# Reading a nanobody's interface with GldD

The starting design is a 126-residue nanobody modelled against the bacterial gliding motility lipoprotein GldD.

Target: MRSLQSFLIGICFVGAFSSTSCERASIYPKPSAYFAHNFETPFFKTYENDFIRLPLNDRVQIKSSTKNSVEVYYPELKASLFLNYSPMELPLETLKLGMDRKLSEHNKKASAIVAFPYESPSENKKGVLYEIQGDAASAAQFYMSDGSSHFLSGALYFNTKPYYDSIYPSAQYIIRDVRTIMDQLEWKDAK

Starting nanobody: QVQLQESGGGLVMTGGSLRLSCAVSGRTSGIAIYAWFRQAPGKEREFVSGMLWEGVLTYSADSVKDRFTISRDKTKNTVYLQMNSLKPEDTAVYYCAAARVGILSPKSSPRNFDYWGQGTQVTVSS

Numbering runs sequentially along each chain, without an antibody scheme. The binder's CDR3 lies along a target strand, with Gly102 and Leu104 making backbone hydrogen bonds to target Ala115 and Ile113. CDR2 meets a target helix around Lys96 and Asp100, and CDR1 touches target Pro117.

All structures are computer models, and every binding effect is predicted by scoring them, not measured. Each mutant is made from, and compared with, the incumbent, the best design so far. All substitutions are in the binder.

## 1. p.Ser29Trp/p.Leu57Thr

What do tryptophan in CDR1 and threonine in CDR2 do together? Predicted binding improves, and both are kept. Ser29 only grazed target Glu119, whereas Trp29 hydrogen-bonds to it and packs against it and Lys126. Position 57 trades packing on target Leu103, Ser104 and Ile113 for hydrogen bonds to Asp100 and Ser104. Either substitution could be responsible.

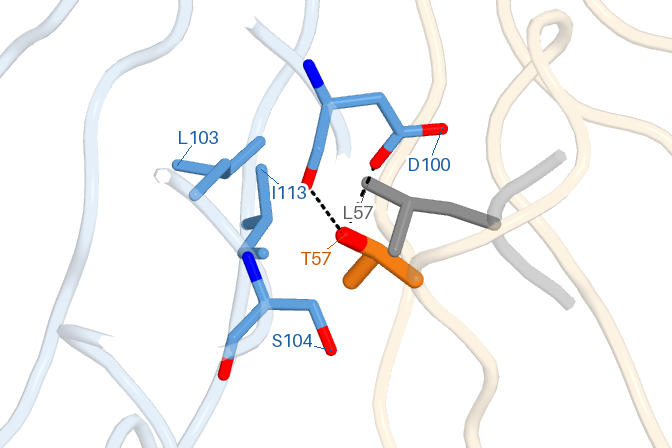
p.Leu57Thr beside target Asp100, Leu103, Ser104 and Ile113, with the old side chain gray, the new one orange and target residues blue. These views use one predicted model apiece and draw its polar contacts as dashes; the text follows the consensus of the predictions, so the two can differ.

## 2. p.Leu52Trp/p.Val101Gln

How does enlarging these CDR2 and CDR3 residues fare? The mutant is inferior by the score and has no reliable pose. In the incumbent, Leu52 rests on target Ile113 and Tyr130, and Val101 on Phe116. Tryptophan may crowd the first site, but the two effects cannot be separated.

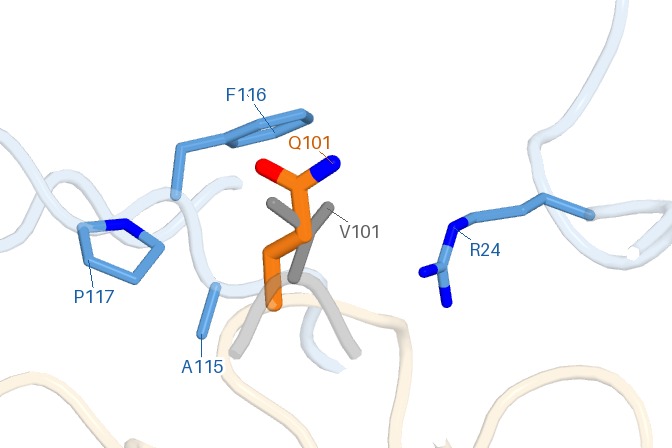
p.Val101Gln, overlaid on the earlier pose, near target Ala115, Phe116 and Pro117.

## 3. p.Thr57Met

What if methionine takes position 57? Predicted affinity falls, and the binder's placement becomes uncertain. Methionine lacks the hydroxyl with which Thr57 can hydrogen-bond to the target helix around Asp100, a plausible reason for the loss.

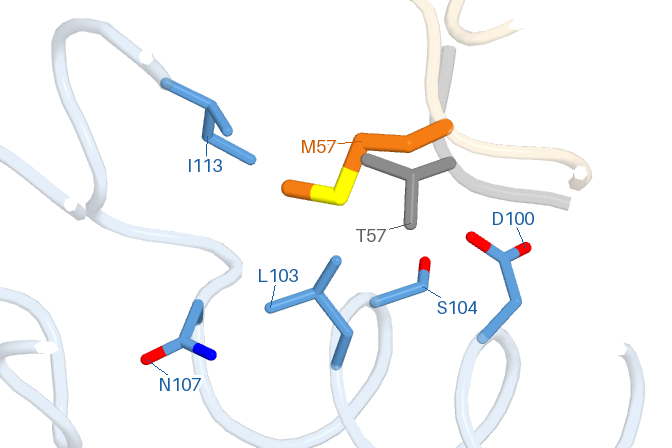
p.Thr57Met among target Asp100, Leu103, Ser104, Asn107 and Ile113.

## 4. p.Gly102Val

What follows from giving this CDR3 glycine a side chain? The modelled interaction gets much weaker, with no dependable pose. Gly102 pairs its backbone with target Ala115, and branched valine may not fit the space or conformation that this requires.

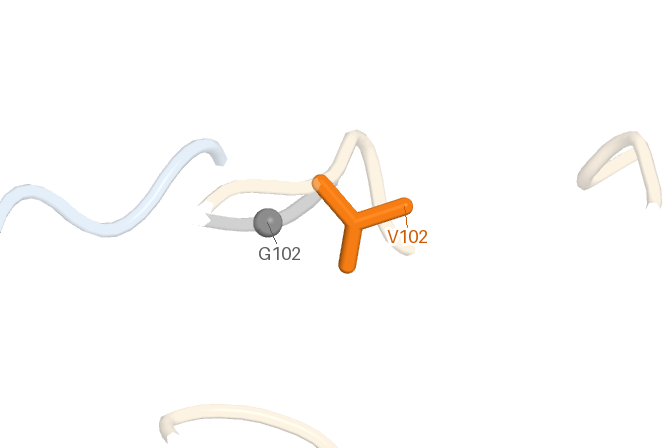
p.Gly102Val, with no target residue near enough to draw.

## 5. p.Trp53Tyr/p.Leu104Tyr

How do tyrosines in CDR2 and CDR3 compare? Predicted binding is reduced, and no clear pose emerges. Trp53 only brushed target Lys96, while Leu104 made a backbone hydrogen bond to Ile113. A ring at 104 might disturb that pairing, though either substitution could be at fault.

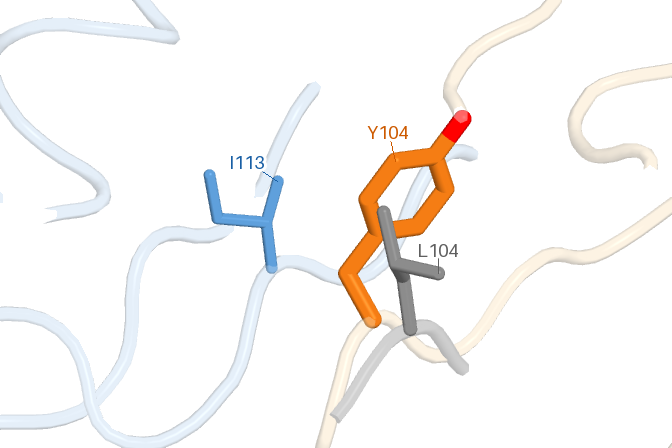
p.Leu104Tyr with target Ile113.

## 6. p.Gly102Asp

What about aspartate at 102? Predicted affinity falls sharply, again without a trustworthy pose. A branched and a charged replacement now fare alike, suggesting that the pairing with target Ala115 depends on glycine's small size or flexibility.

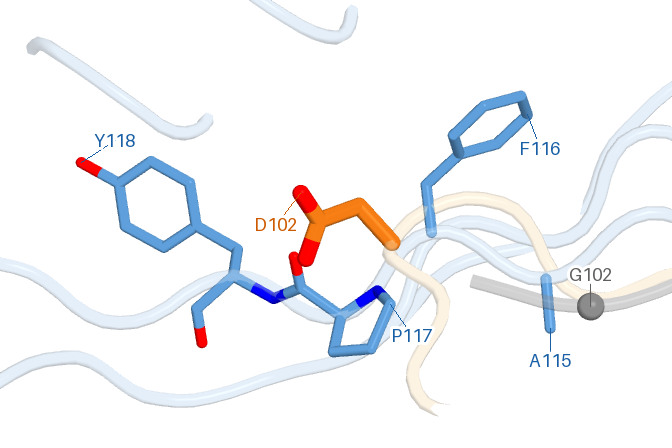
p.Gly102Asp, overlaid on the earlier pose, near target Ala115, Phe116, Pro117 and Tyr118.

## 7. p.Trp29Ser

What happens when position 29 returns to serine? Predicted binding is essentially unchanged, and the incumbent keeps Trp29. The tryptophan's contacts with target Glu119 and Lys126 go, while binder Ala32 gains packing on Pro117 and binder Ser105 a hydrogen bond to the Ser111 backbone. This mutant differs from the start only by Thr57, so threonine appears to account for the first gain.

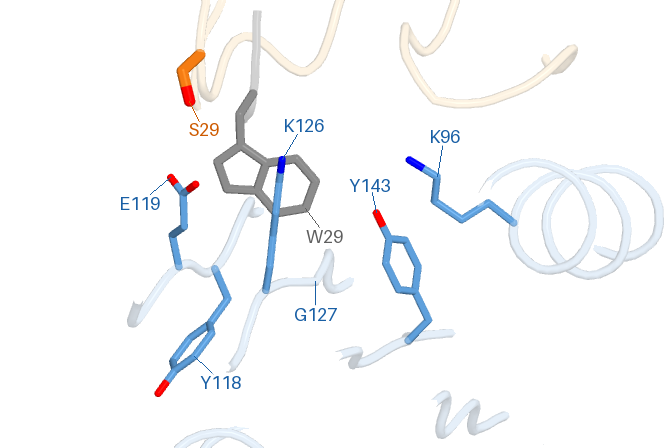
p.Trp29Ser near target Tyr118, Glu119 and Lys126.

## 8. p.Leu52Tyr/p.Ile103Leu

How does an aromatic residue in CDR2 fare alongside an isomer swap in CDR3? The mutant is far inferior by the score and cannot be placed reliably. Leu52 had contacted target Ile113 and Tyr130, and binder Ile103 had contacted Val114. Both mutants with a ring at 52 lose ground, hinting at limited room, but each carries a second substitution.

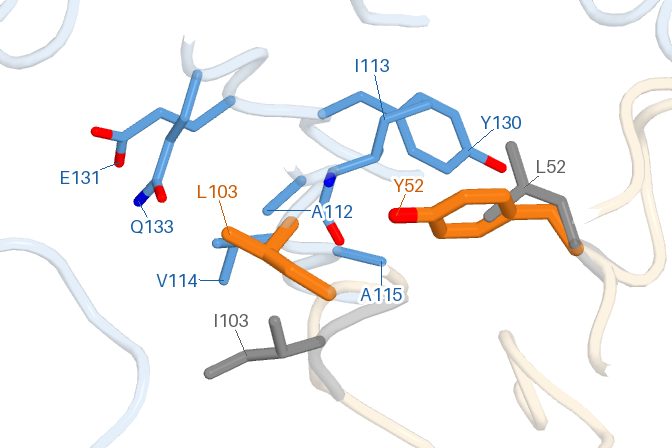
p.Leu52Tyr/p.Ile103Leu, overlaid on the earlier pose, near target Ile113, Val114 and Tyr130.

## 9. p.Ala32Leu

What does a longer hydrophobic side chain do in CDR1? The modelled interaction gets stronger, and Leu32 joins the incumbent. Alanine scarcely reached target Ala115 and Pro117. Leucine packs against both, plus Phe116 and Val128, probably filling a nonpolar gap.

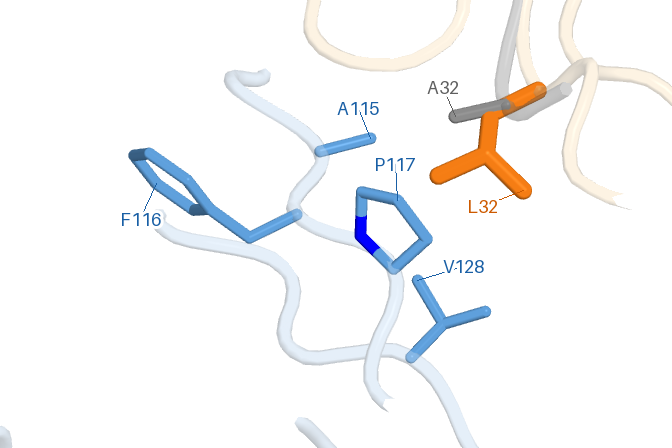
p.Ala32Leu with target Ala115, Phe116, Pro117 and Val128.

## 10. p.Leu104Asp

What is the effect of a negative charge at binder position 104? Predicted binding is greatly reduced, and the pose is unresolved. Leu104 contacted target Ile113 through its backbone, yet the side chain evidently matters. Aspartate favors strand geometry less and is costly to shield from water, either of which could undermine the pairing.

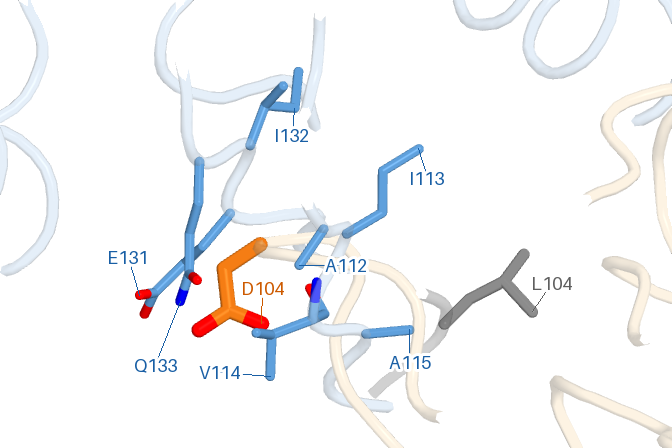
p.Leu104Asp, overlaid on the earlier pose, near target Ile113, Val114 and Glu131.

## 11. p.Tyr59His/p.Leu104Ile

How do two fairly conservative swaps perform? Predicted affinity falls. Ile104 retains the backbone bond to target Ile113, but His59 gives up tyrosine's hydrogen bond to the Ala110 backbone and engages Asn107 instead. Binder Thr57 and Thr58 also reach Asn107, while binder Leu52 and Glu54 lose packing on Asp100. This CDR2 rearrangement may be the cost, although Ile104 cannot be excluded.

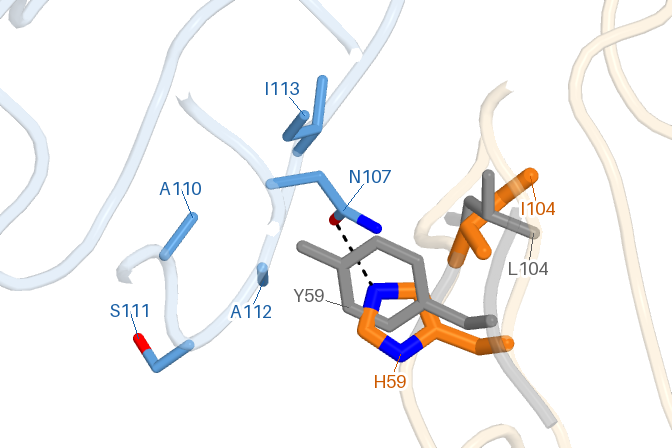
p.Tyr59His/p.Leu104Ile with target Asn107, Ala110 and Ile113.

## 12. p.Gly55Arg

What happens when a CDR2 glycine becomes arginine? Predicted affinity rises markedly, and Arg55 is carried forward. Glycine offered only a backbone hydrogen bond to target Asp100. Arginine forms a salt bridge with that residue, packs against it and Tyr130, and hydrogen-bonds to Gln141, so its charge and reach both seem useful. The pose also shifts, bringing binder Glu54 onto target Tyr143 and away from the like charge of Glu93.

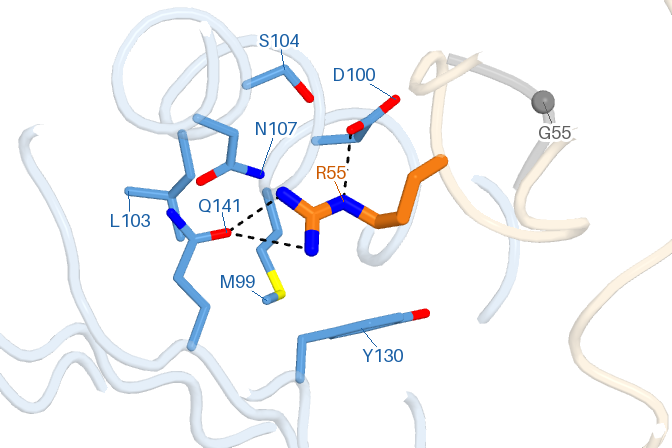
p.Gly55Arg, with the old binder overlaid on the new pose, near target Asp100, Tyr130 and Gln141.

## 13. p.Val101Glu

How does glutamate compare with valine in CDR3? It is superior by the score and is retained. Both side chains lie against target Phe116 and Pro117, and the only addition is binder Tyr59 packing on Ala112. These contacts do not clearly explain the gain.

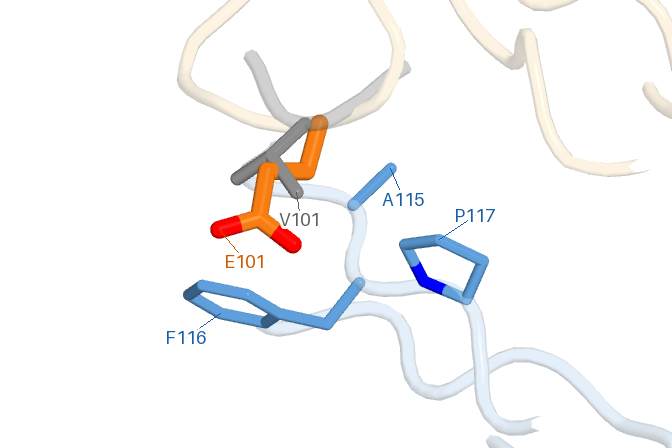
p.Val101Glu with target Ala115, Phe116 and Pro117.

## 14. p.Gly102Pro

What does proline do at 102? The modelled interaction becomes far weaker, with no credible pose. Proline restricts the backbone and lacks an amide hydrogen, which could disrupt pairing with target Ala115. Since valine and aspartate fared similarly, losing glycine is probably the common cause.

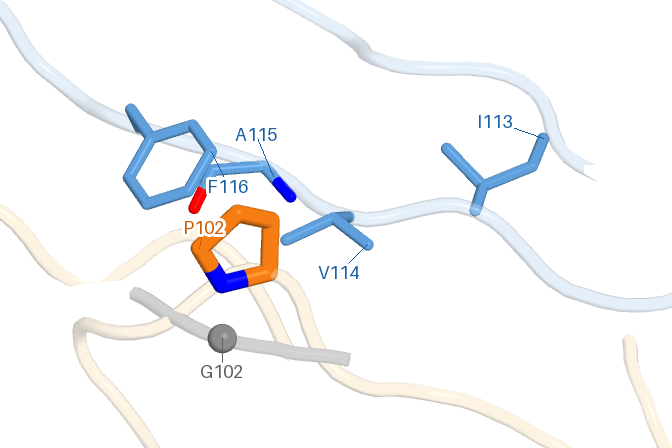
p.Gly102Pro, overlaid on the earlier pose, near target Ile113, Val114, Ala115 and Phe116.

## 15. p.Tyr59Lys/p.Ser105Thr

What comes of lysine in CDR2 with threonine in CDR3? Predicted binding drops steeply. Lys59 keeps the hydrogen bond to the target Ala110 backbone but loses tyrosine's packing on Ser111 and Ala112. Thr105 touches Ala112 as serine did. Binder Val56 and Glu101 also lose packing on target Asp100 and Pro117, respectively. The missing ring is a plausible cause, though neither substitution is tested alone.

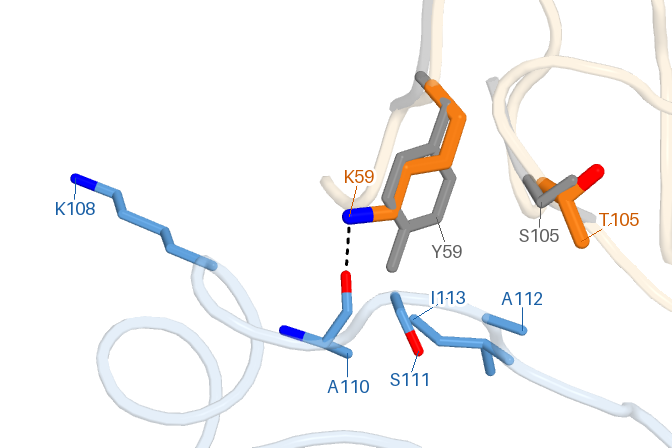
p.Tyr59Lys/p.Ser105Thr with target Ala110, Ser111 and Ala112.

## 16. p.Ile103Trp

What does extra bulk do at binder position 103? The mutant is inferior by the score. Tryptophan preserves isoleucine's packing on target Ala112 and Val114 and adds Gln133, so the contacts do not explain the decline. Branched isoleucine may simply suit the strand better.

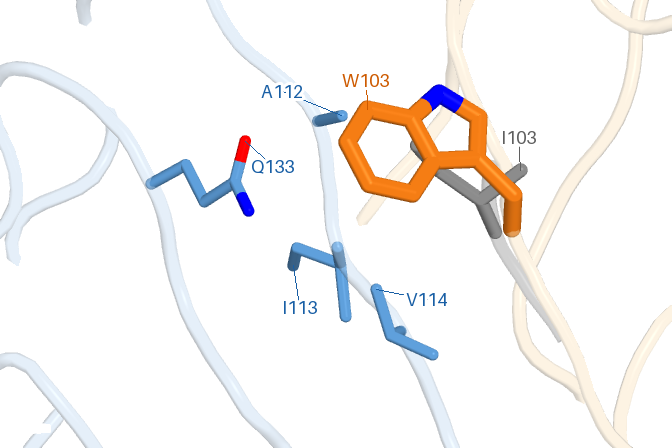
p.Ile103Trp with target Ala112, Val114 and Gln133.

## What GldD wants from a binder

The best design is the mutant from step 13, carrying p.Ser29Trp/p.Ala32Leu/p.Gly55Arg/p.Leu57Thr/p.Val101Glu. It is far superior to the start by the score, and its interface is modelled with confidence.

Final nanobody: QVQLQESGGGLVMTGGSLRLSCAVSGRTWGILIYAWFRQAPGKEREFVSGMLWERVTTYSADSVKDRFTISRDKTKNTVYLQMNSLKPEDTAVYYCAAAREGILSPKSSPRNFDYWGQGTQVTVSS

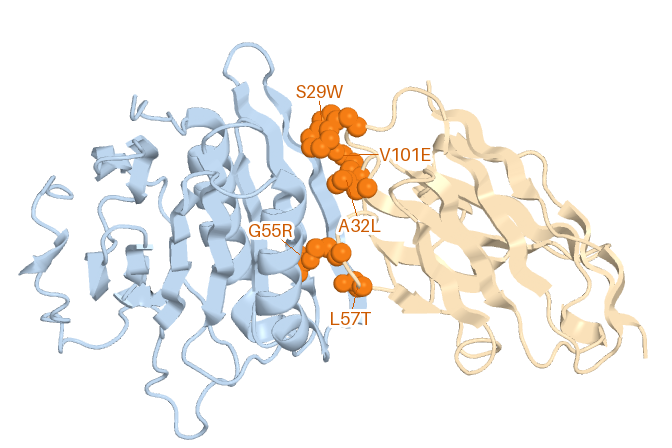
The final complex, with the target pale blue, the binder pale orange and side chains that differ from the start as orange spheres.

The predictions favor a CDR3 whose backbone pairs with target Ile113 and Ala115, using glycine at binder position 102, isoleucine at 103 and leucine at 104. Glutamate is preferred to valine at 101, for unclear reasons. In CDR1, hydrophobic Leu32 covers the target patch of Ala115, Phe116, Pro117 and Val128, while Trp29 appears optional.

In CDR2, they favor long, positive Arg55 against target Asp100, Tyr130 and Gln141. Small, polar threonine is preferred at 57, although in the final pose it packs on target Ile113 in place of its earlier hydrogen bonds. Leu52 and Tyr59 seem worth keeping, on the weaker evidence of double mutants.

The models argue against replacing binder Gly102, or placing aspartate at 104, methionine at 57 or tryptophan at 103. Aromatic residues at 52 also look unfavorable, with less certainty.